Designing an antibody against ribosomal protein uL22

How does an antibody hold a surface that is both charged and oily? This site on bacterial uL22, a protein of the large ribosomal subunit, sets acidic side chains beside a helical patch of alanines, histidine, arginine and tyrosine. Covering an acid costs it its water, so a binder must balance burial against charge pairing.

The target sequence: MEVKAIVKTVRVTPRKARLVLDEIRGLDVDHAAAILRYTPNSASKVIAKVLDSAIANATNNHQLDEEKLYISACYADEGVTMKRFRPRAKGSAAPIMKRTSHITVVVSERA

The starting antibody Fv: VH: EVQLQQSGPELEKPGASVKISCKASGYIFTFHRMNWVKQSNGKSLEWIGNIFPLLDITSYNQKFKGRATLTVDKSSSTAYMQLKSLTSEDSAVYYCARKDIDIKSIAYWGQGTTLTVSS VL: DIQMTQSPASLSASVGETVTITCRASKNVGYYLAWYQQKQGKSPQLLVYNANSLFEGVPSRFSGSGSGTQFSLKINSLQPEDFGSYYCQHRYSSPRTFGGGTKLEIK

In silico complex, binder last:
């Protein structure tokens, strides 16, 4: 049985998110939770919250054994790109492109 | 060096409650599950449950659910096991024991806390 | 609950002998089994994890084997410090039950 959590439109680029997700894929949730807290960056903080939600859903809603849970899948999809403008000293504005991601973490019990 | 230092012996009456502490040092307390194990008559070992301090998630042996409560104090790196409605059958040695994150089995044990329940 | 049955319940052996302790699970637990040693008056100590892997610092005269429902702990060339009680424990599912123990006494 697979249980997942998704966060949409987070201000983390897909490339940055995927680097962190690659480090935790396949790990037990205890190990992954620890790694995410040892990796001090914005992507790790977001992914840690998604993992926490997946664990809570697995244990509270599906009564899965949290000690058997591992990350069976995780990925980042490209979200919308937000356009923002910052003032410039010469009275013009330059566009700033802010990439977003949809981050998915799936947990399952080991066989 | 991983060390688990448990509170001292307890003498209680039937119907009372007891709270046993386990102070951890030598590792990052929140990253490792803490287990509790009962040993009756110096022989029988029973797993009571565990707690993951990082997420405050508990798992209990159904035999002890409702009577045992596992908690942690992250600021003092201390785990607690409370056992209520004591009977003489609760007289035992109680261990805290830490799971190794890589090995996934209990690898480090406290010295044990003797509980005597006598009427 | 998965029941863990150890045999023998007690065993007497001389220093230098080789002994084997067995553990049977009531359900398939894969390789998710550990062995513990408890000397009199002391806490249990991990010897073997994942059925056949020695924990750091454990003498090589100890070895574990088996998978599924049948497991063994072998102690080659017994030493005086090896007497005590031995327990298996599975971690396949909740609750993580222990075997009933095997008391090893030196003749």
């Amino acid at each position: 049985m697979e249980v997942k959590a998704i966060v949409k439109t987070v201000r983390v680029t897909p490339r940055k998110a995927r680097l962190v997700l690659d480090e935790i894929r396949g790990l037990d949730v205890d190990h992954a939770a620890a790694i995410l807290r040892y990796t001090p960056n914005s992507a790790s903080k977001v992914i840690a919250k998604v993992l926490d939600s997946a664990i809570a859903n697995a244990t509270n809603n599906h009564q899965l054994d949290e000690e058997k849970l591992y990350i069976s899948a995780c990925y980042a999809d490209e979200g919308v790109t937000m356009k923002r403008f910052r003032p410039r000293a010469k009275g013009s504005a330059a566009p700033i492109m802010k990439r977003t991601s949809h981050i998915t973490v799936v947990v399952s019990e080991r066989a | 060096e991983v060390q688990l230092q448990q509170s001292g012996p307890e003498l209680e009456k039937p119907g009372a409650s007891v709270k046993i502490s386990c102070k951890a040092s030598g590792y990052i307390f929140t990253f490792h599950r803490m287990n509790w194990v009962k040993q009756s008559n110096g022989k029988s070992l029973e797993w009571i449950g565990n707690i993951f301090p990082l997420l405050d998630i508990t798992s209990y042996n159904q035999k002890f659910k409702g009577r045992a409560t596992l908690t942690v104090d992250k600021s003092s790196s201390t785990a607690y096991m409370q056992l209520k409605s004591l009977t003489s059958e609760d007289s035992a040695v109680y261990y805290c024991a830490r799971k190794d994150i890589d090995i996934k089995s209990i690898a480090y044990w406290g010295q044990g806390t003797t509980l005597t329940v006598s009427s | 609950d998965i029941q863990m049955t150890q045999s023998p319940a007690s065993l007497s052996a001389s220093v230098g002998e080789t002994v084997t302790i067995t553990c049977r699970a009531s359900k398939n637990v894969g390789y998710y089994l550990a062995w513990y040693q408890q000397k009199q008056g002391k806490s249990p100590q991990l010897l073997v994890y994942n059925a056949n892997s020695l924990f750091e610092g454990v003498p090589s005269r100890f070895s574990g084997s088996g998978s599924g429902t049948q497991f063994s702990l072998k102690i080659n060339s017994l030493q005086p410090e090896d007497f005590g009680s031995y327990y298996c424990q599975h971690r396949y599912s909740s609750p993580r039950t222990f075997g009933g123990g095997t008391k090893l006494e030196i003749k």

All structures and binding outcomes here are computed predictions, not measurements. Numbering runs sequentially along each chain. Antibody residues are marked heavy or light, and the rest belong to the target. Each candidate is built on the baseline, the best design so far, and compared with it.

What happens with heavy I101->L in CDR-H3 and light R91->L in CDR-L3?

Prediction: The modelled interface improves. Isoleucine at heavy 101 rests against target H31, while leucine, branching farther from the backbone, reaches D30 too. Light 91 makes no consistent target contact either way. Light Y92 gains contact with K68, and heavy K99 loses its salt bridge to D30. The leucine's wider coverage may explain the gain, though neither change is tested alone. Both enter the baseline.

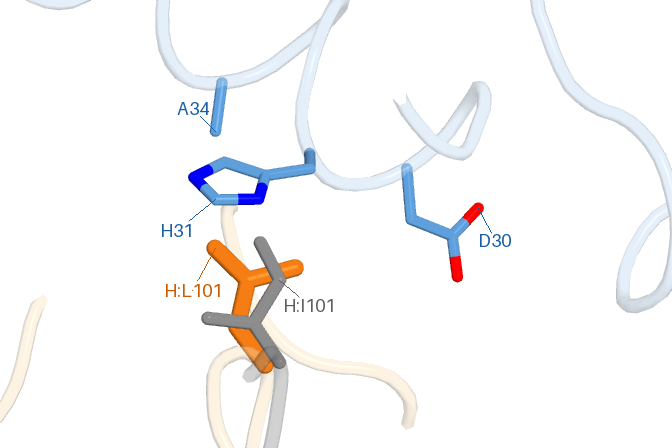
Heavy I101->L near target D30, H31 and A34, with the old side chain gray, the new one orange and target residues blue. Here and below, any dashes link polar atoms that lie close in one sampled model; only those that persist from model to model count as bonds in the text.

How about heavy L55->G in CDR-H2 with heavy K104->L in CDR-H3?

Prediction: The effect is strongly negative, and the complex cannot be placed reliably. In the baseline, heavy K104 forms a salt bridge with target D28, which leucine cannot do. Heavy L55 only grazes R37, D52 and I55, but glycine could loosen its loop. Either loss might be responsible, and both changes are dropped.

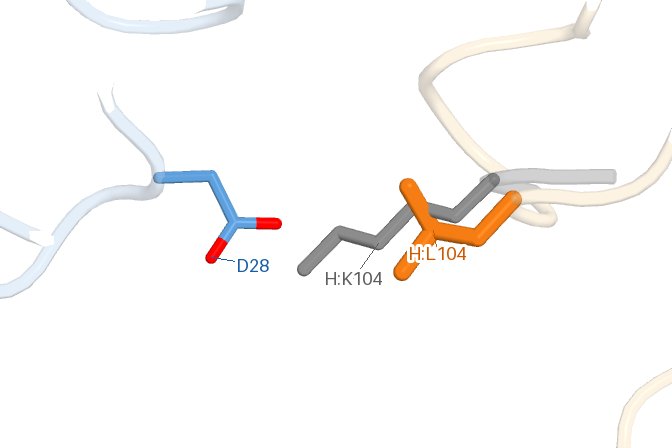
Heavy K104->L beside target D28, with the variant laid onto the earlier design's pose.

What follows from heavy F31->R in CDR-H1, together with light S94->N and light R96->K in CDR-L3?

Prediction: Binding is predicted to be severely impaired, with no dependable arrangement of the complex. Heavy F31 normally lies against target A34, R37 and Y38, so arginine would bring positive charge near R37. Light S94 has a backbone hydrogen bond to D65, and light R96 bridges D65 and E67, a span lysine may struggle to cover. The baseline stands.

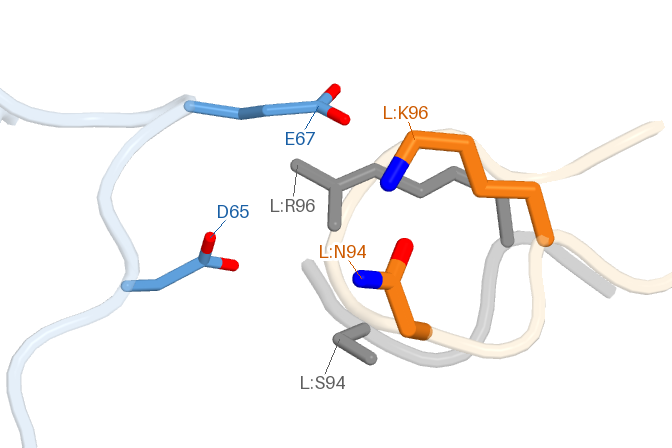
Light R96->K and light S94->N, shown with target D65 and E67.

Suppose we make heavy T58->I in CDR-H2 and heavy D102->L in CDR-H3?

Prediction: The pair is predicted to be helpful. Aspartate at heavy 102 only brushes target H31, whereas leucine settles against it. Heavy 58 loses its faint contact with E66, and heavy R33 no longer lies closely against D30. Removing an acid near an acidic surface while covering the histidine ring is a plausible source of the gain, though the changes are not separated. Both are carried forward.

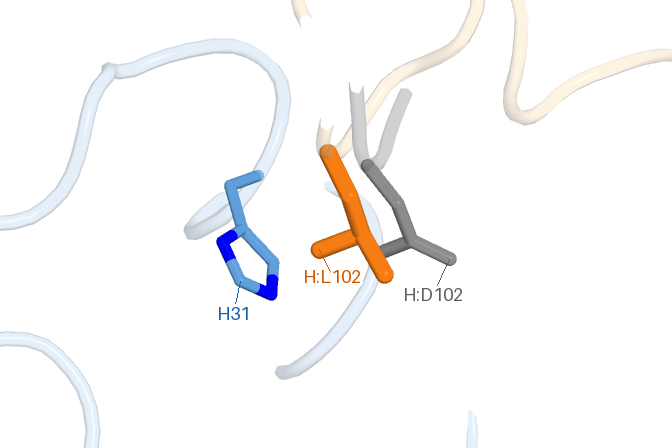
Heavy D102->L next to target H31.

What do heavy F31->D and light Y92->R, in CDR-L3, do together?

Prediction: The modelled interface deteriorates sharply, leaving no trustworthy pose. Heavy F31 had covered target A34 and Y38, nonpolar surface that a small acid would serve poorly. Light Y92 had lain against K68 and A111, where arginine could meet repulsion from the lysine. Both aromatic rings stay in the baseline.

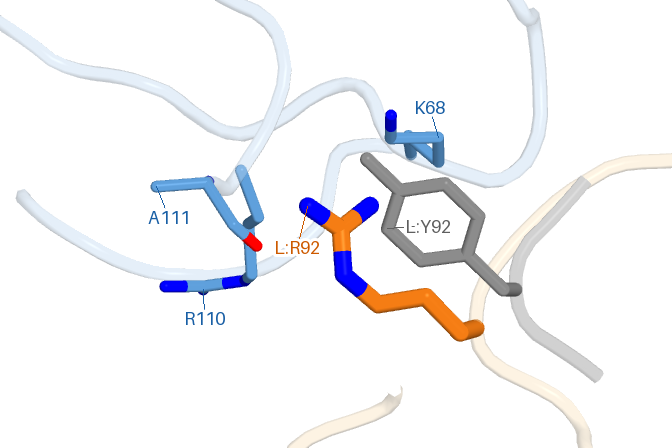
Light Y92->R with target K68, R110 and A111.

Where do heavy I57->L in CDR-H2, light G30->N in CDR-L1 and light S53->T in CDR-L2 take us?

Prediction: The effect is positive. Leucine at heavy 57 keeps the contact with target E66 and adds I55, a natural hydrophobic partner. Light N30 now skims A111, light 53 still has no regular target contact, and heavy R33 regains its close fit against D30. The reach to I55 may be what helps, but credit cannot be assigned. All three changes join the baseline.

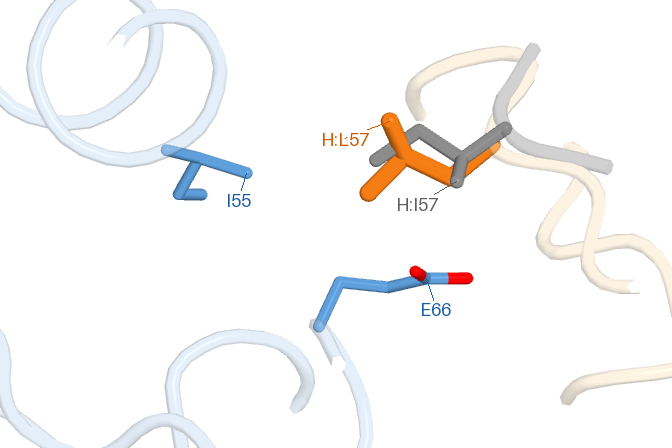
Heavy I57->L alongside target I55 and E66.

What if heavy I28->V in CDR-H1 accompanies heavy L101->G?

Prediction: This is predicted to be very harmful. Heavy I28 sits against target Y38, which the shorter valine hardly reaches. Glycine at heavy 101 gives up the contacts with D30 and H31. Heavy K104 is no longer close to the like charge of R110, but any relief seems outweighed by the lost packing. Neither change is kept.

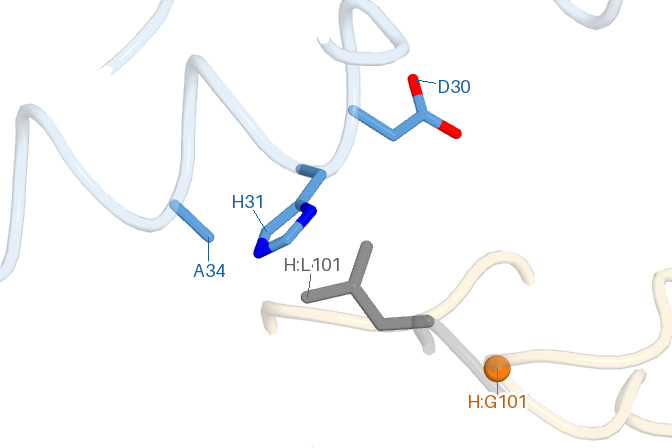
Heavy L101->G near target D30, H31 and A34.

How does the design respond to heavy F31->Y and heavy R33->I, both in CDR-H1?

Prediction: The modelled interface deteriorates greatly. Tyrosine keeps target A34 and Y38 covered and adds R37. Isoleucine still touches D30 and E67, but arginine's salt bridges to D30, E66 and E67 are gone. Heavy K99 pairs with D30 again, and heavy L55 meets D52 and I55 as heavy L57 leaves I55. Covering acids with an uncharged side chain is the likelier cause, and the candidate is set aside.

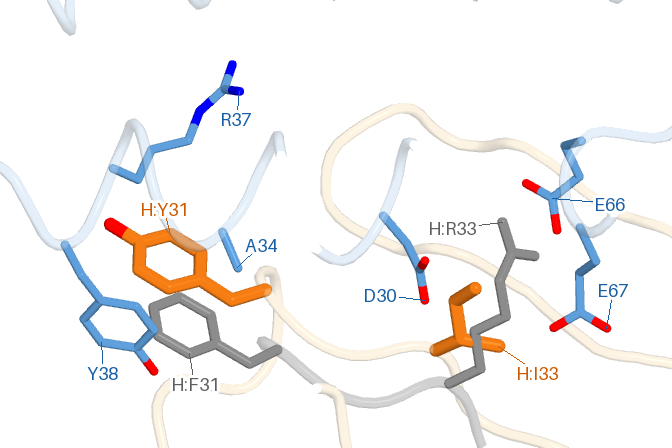
Heavy R33->I and heavy F31->Y with target D30, A34, R37, Y38, E66 and E67.

Now, what about heavy L54->S in CDR-H2 with light Y32->W in CDR-L1?

Prediction: The effect is markedly negative. Heavy L54 nestles against target A33 and R37, while serine keeps only a glancing contact with R37. Tryptophan at light 32 makes fuller contact with R110 than tyrosine did, and heavy F52 picks up A33. These additions apparently cannot replace the leucine's hold on the helix, although the tryptophan could carry its own cost. The baseline is unchanged.

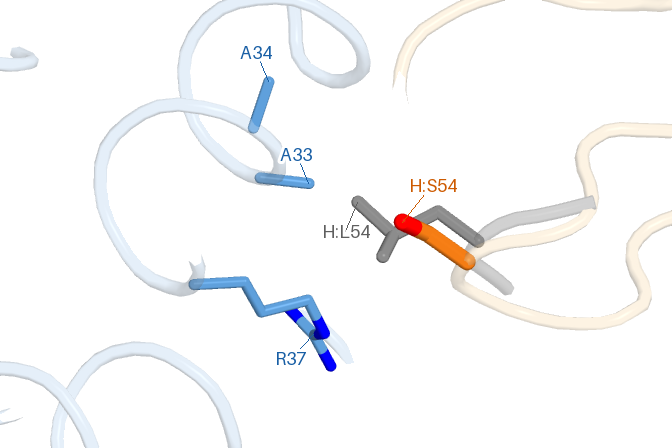
Heavy L54->S facing target A33, A34 and R37.

What comes of heavy R33->K, heavy L101->I and, in CDR-L3, light S93->Y?

Prediction: Binding is predicted to be greatly impaired. Lysine preserves the salt bridges to target D30, E66 and E67 but fits less closely against E66. Isoleucine at heavy 101 keeps H31 and loses D30. Light 93 trades a faint touch on D65 for contact with K68. Elsewhere, heavy F31 loses A34, heavy L55 replaces heavy L57 against I55, and heavy K99 pairs with D30. With the charges intact, poorer shape matching may be the problem. None of the changes is retained.

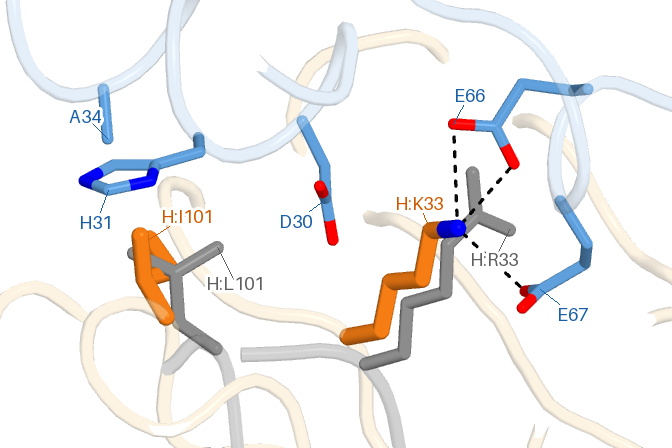
Heavy R33->K and heavy L101->I with target D30, H31, A34, E66 and E67.

What should we expect from heavy L101->V and light R96->W?

Prediction: The pair is predicted to be highly harmful, and no reliable pose emerges. Valine has less reach than the leucine covering target D30 and H31. Tryptophan would put a bulky, neutral ring where light R96 pairs with D65 and E67, possibly stranding those acids. The baseline stays.

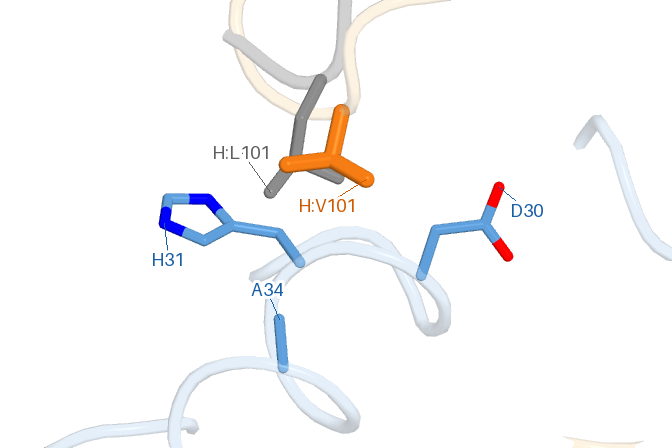
Heavy L101->V beside target D30, H31 and A34.

How does CDR-H2 take heavy L54->Y together with heavy L57->G?

Prediction: The modelled interface deteriorates badly, and the antibody's placement becomes uncertain. Tyrosine may be too large for the spot heavy L54 occupies against target A33 and R37. Glycine removes the side chain that touched I55 and E66. Crowding, a gap or both could be responsible, so both leucines remain.

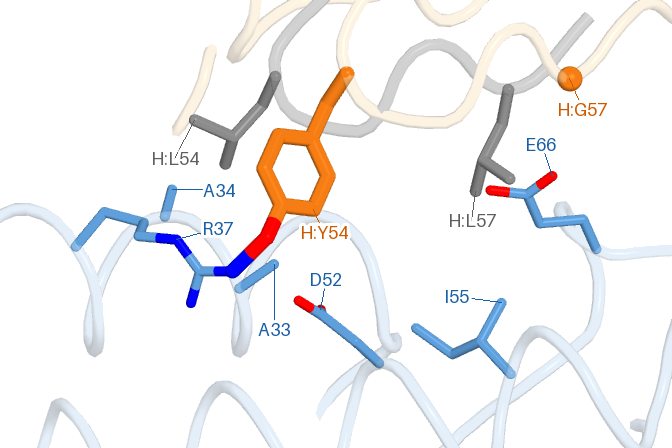
Heavy L54->Y and heavy L57->G with target A33, A34, R37, D52, I55 and E66.

What happens when heavy L101->P is paired with light S94->D?

Prediction: The effect is heavily negative, with no credible pose to inspect. Proline could distort CDR-H3 where leucine covered target D30 and H31. Light S94 bonds to D65 through its backbone, but an aspartate there would still put one acid near another. The candidate is discarded.

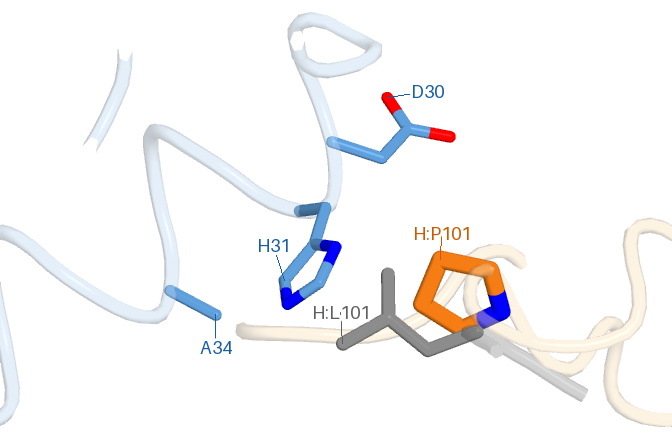
Heavy L101->P near target D30, H31 and A34.

And heavy R33->Y, heavy L55->F and light Y92->I?

Prediction: Together they are predicted to impair binding severely, and the pose is unresolved. Tyrosine cannot supply heavy R33's salt bridges to target D30, E66 and E67. Phenylalanine adds bulk where heavy L55 lightly touched A33, R37, D52 and I55, and isoleucine replaces the light-chain ring resting on A111. The lost charge is a reasonable suspect. We keep the baseline.

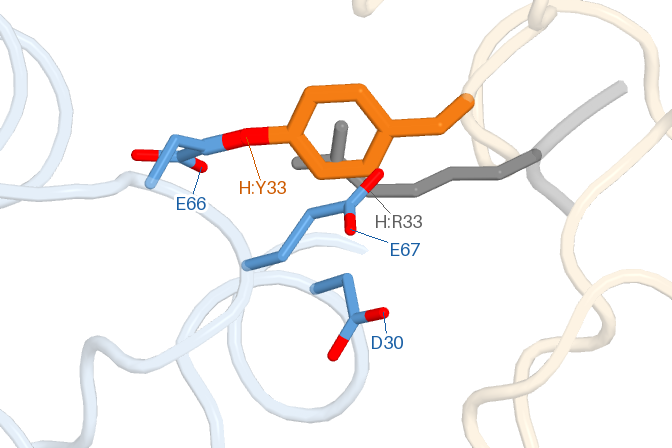
Heavy R33->Y with target D30, E66 and E67.

What results from heavy R33->P, heavy L55->V and light S93->E?

Prediction: The modelled interface deteriorates steeply, without a convincing pose. Proline removes the positive charge facing target D30, E66 and E67 and constrains the backbone. Valine shortens a side chain already in weak contact, while glutamate adds negative charge where light S93 grazed D65. Poorer charge matching would fit this result. Nothing is carried forward.

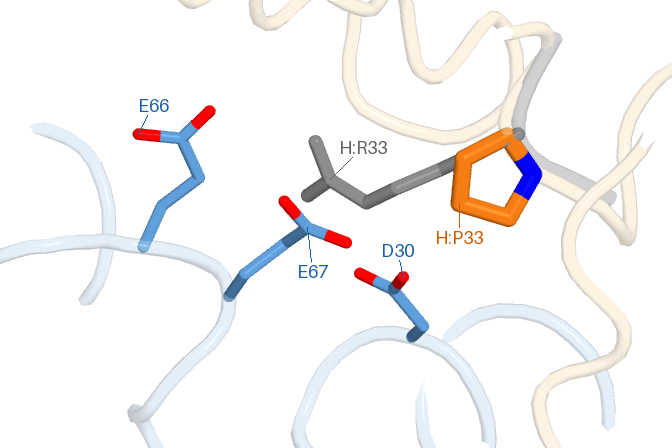
Heavy R33->P near target D30, E66 and E67, with the variant laid onto the earlier design's pose.

How do heavy F52->Y in CDR-H2, heavy L101->N and heavy L102->Y fare?

Prediction: The combination is predicted to be very harmful. Heavy Y52 keeps the contact with target D30 and adds a hydrogen bond to its backbone. Heavy Y102 still meets H31, and heavy L54 gains A34. Yet asparagine at heavy 101 scarcely touches D30 and H31. Losing the leucine's cover may cost more than the new bond returns, and the baseline holds.

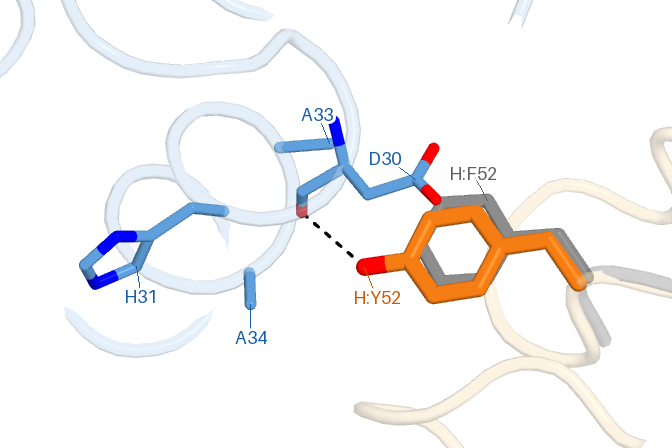
Heavy F52->Y with target D30, H31, A33 and A34.

The best design is therefore the baseline reached with the sixth candidate. It carries heavy I57->L, T58->I, I101->L and D102->L, plus light G30->N, S53->T and R91->L. Its interface is modelled with confidence, and it is predicted to bind far better than the start.

Its sequence: VH: EVQLQQSGPELEKPGASVKISCKASGYIFTFHRMNWVKQSNGKSLEWIGNIFPLLDLISYNQKFKGRATLTVDKSSSTAYMQLKSLTSEDSAVYYCARKDLLIKSIAYWGQGTTLTVSS VL: DIQMTQSPASLSASVGETVTITCRASKNVNYYLAWYQQKQGKSPQLLVYNANTLFEGVPSRFSGSGSGTQFSLKINSLQPEDFGSYYCQHLYSSPRTFGGGTKLEIK

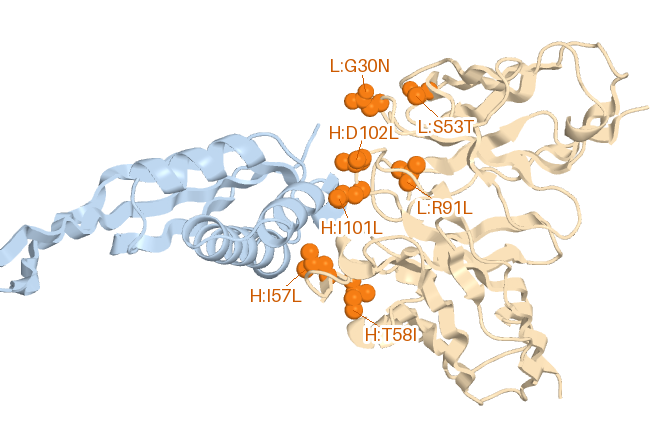
The whole final complex, with the target pale blue, the binder pale orange and side chains that differ from the start as orange spheres.

So what does this target want? The predictions favor positive charges facing its acids: heavy R33 at D30, E66 and E67, light R96 at D65 and E67, heavy K99 at E67 and heavy K104 at D28. Hydrogen bonds from heavy N50 to E67 and from the light S94 backbone to D65 complete this network.

Around it, they favor well-fitted nonpolar side chains: leucines at heavy 101 and 102 over H31, at heavy 54 against A33 and R37, and at heavy 57 against I55 and E66. Heavy I28 and F31 cover Y38, heavy F52 meets D30, and light Y92 rests on A111.

They argue against neutralizing the arginines or swapping them for lysine, adding acids near D65, charging heavy 31, and shrinking the contact leucines or making them polar. Because every candidate combines changes, each of these preferences remains an inference.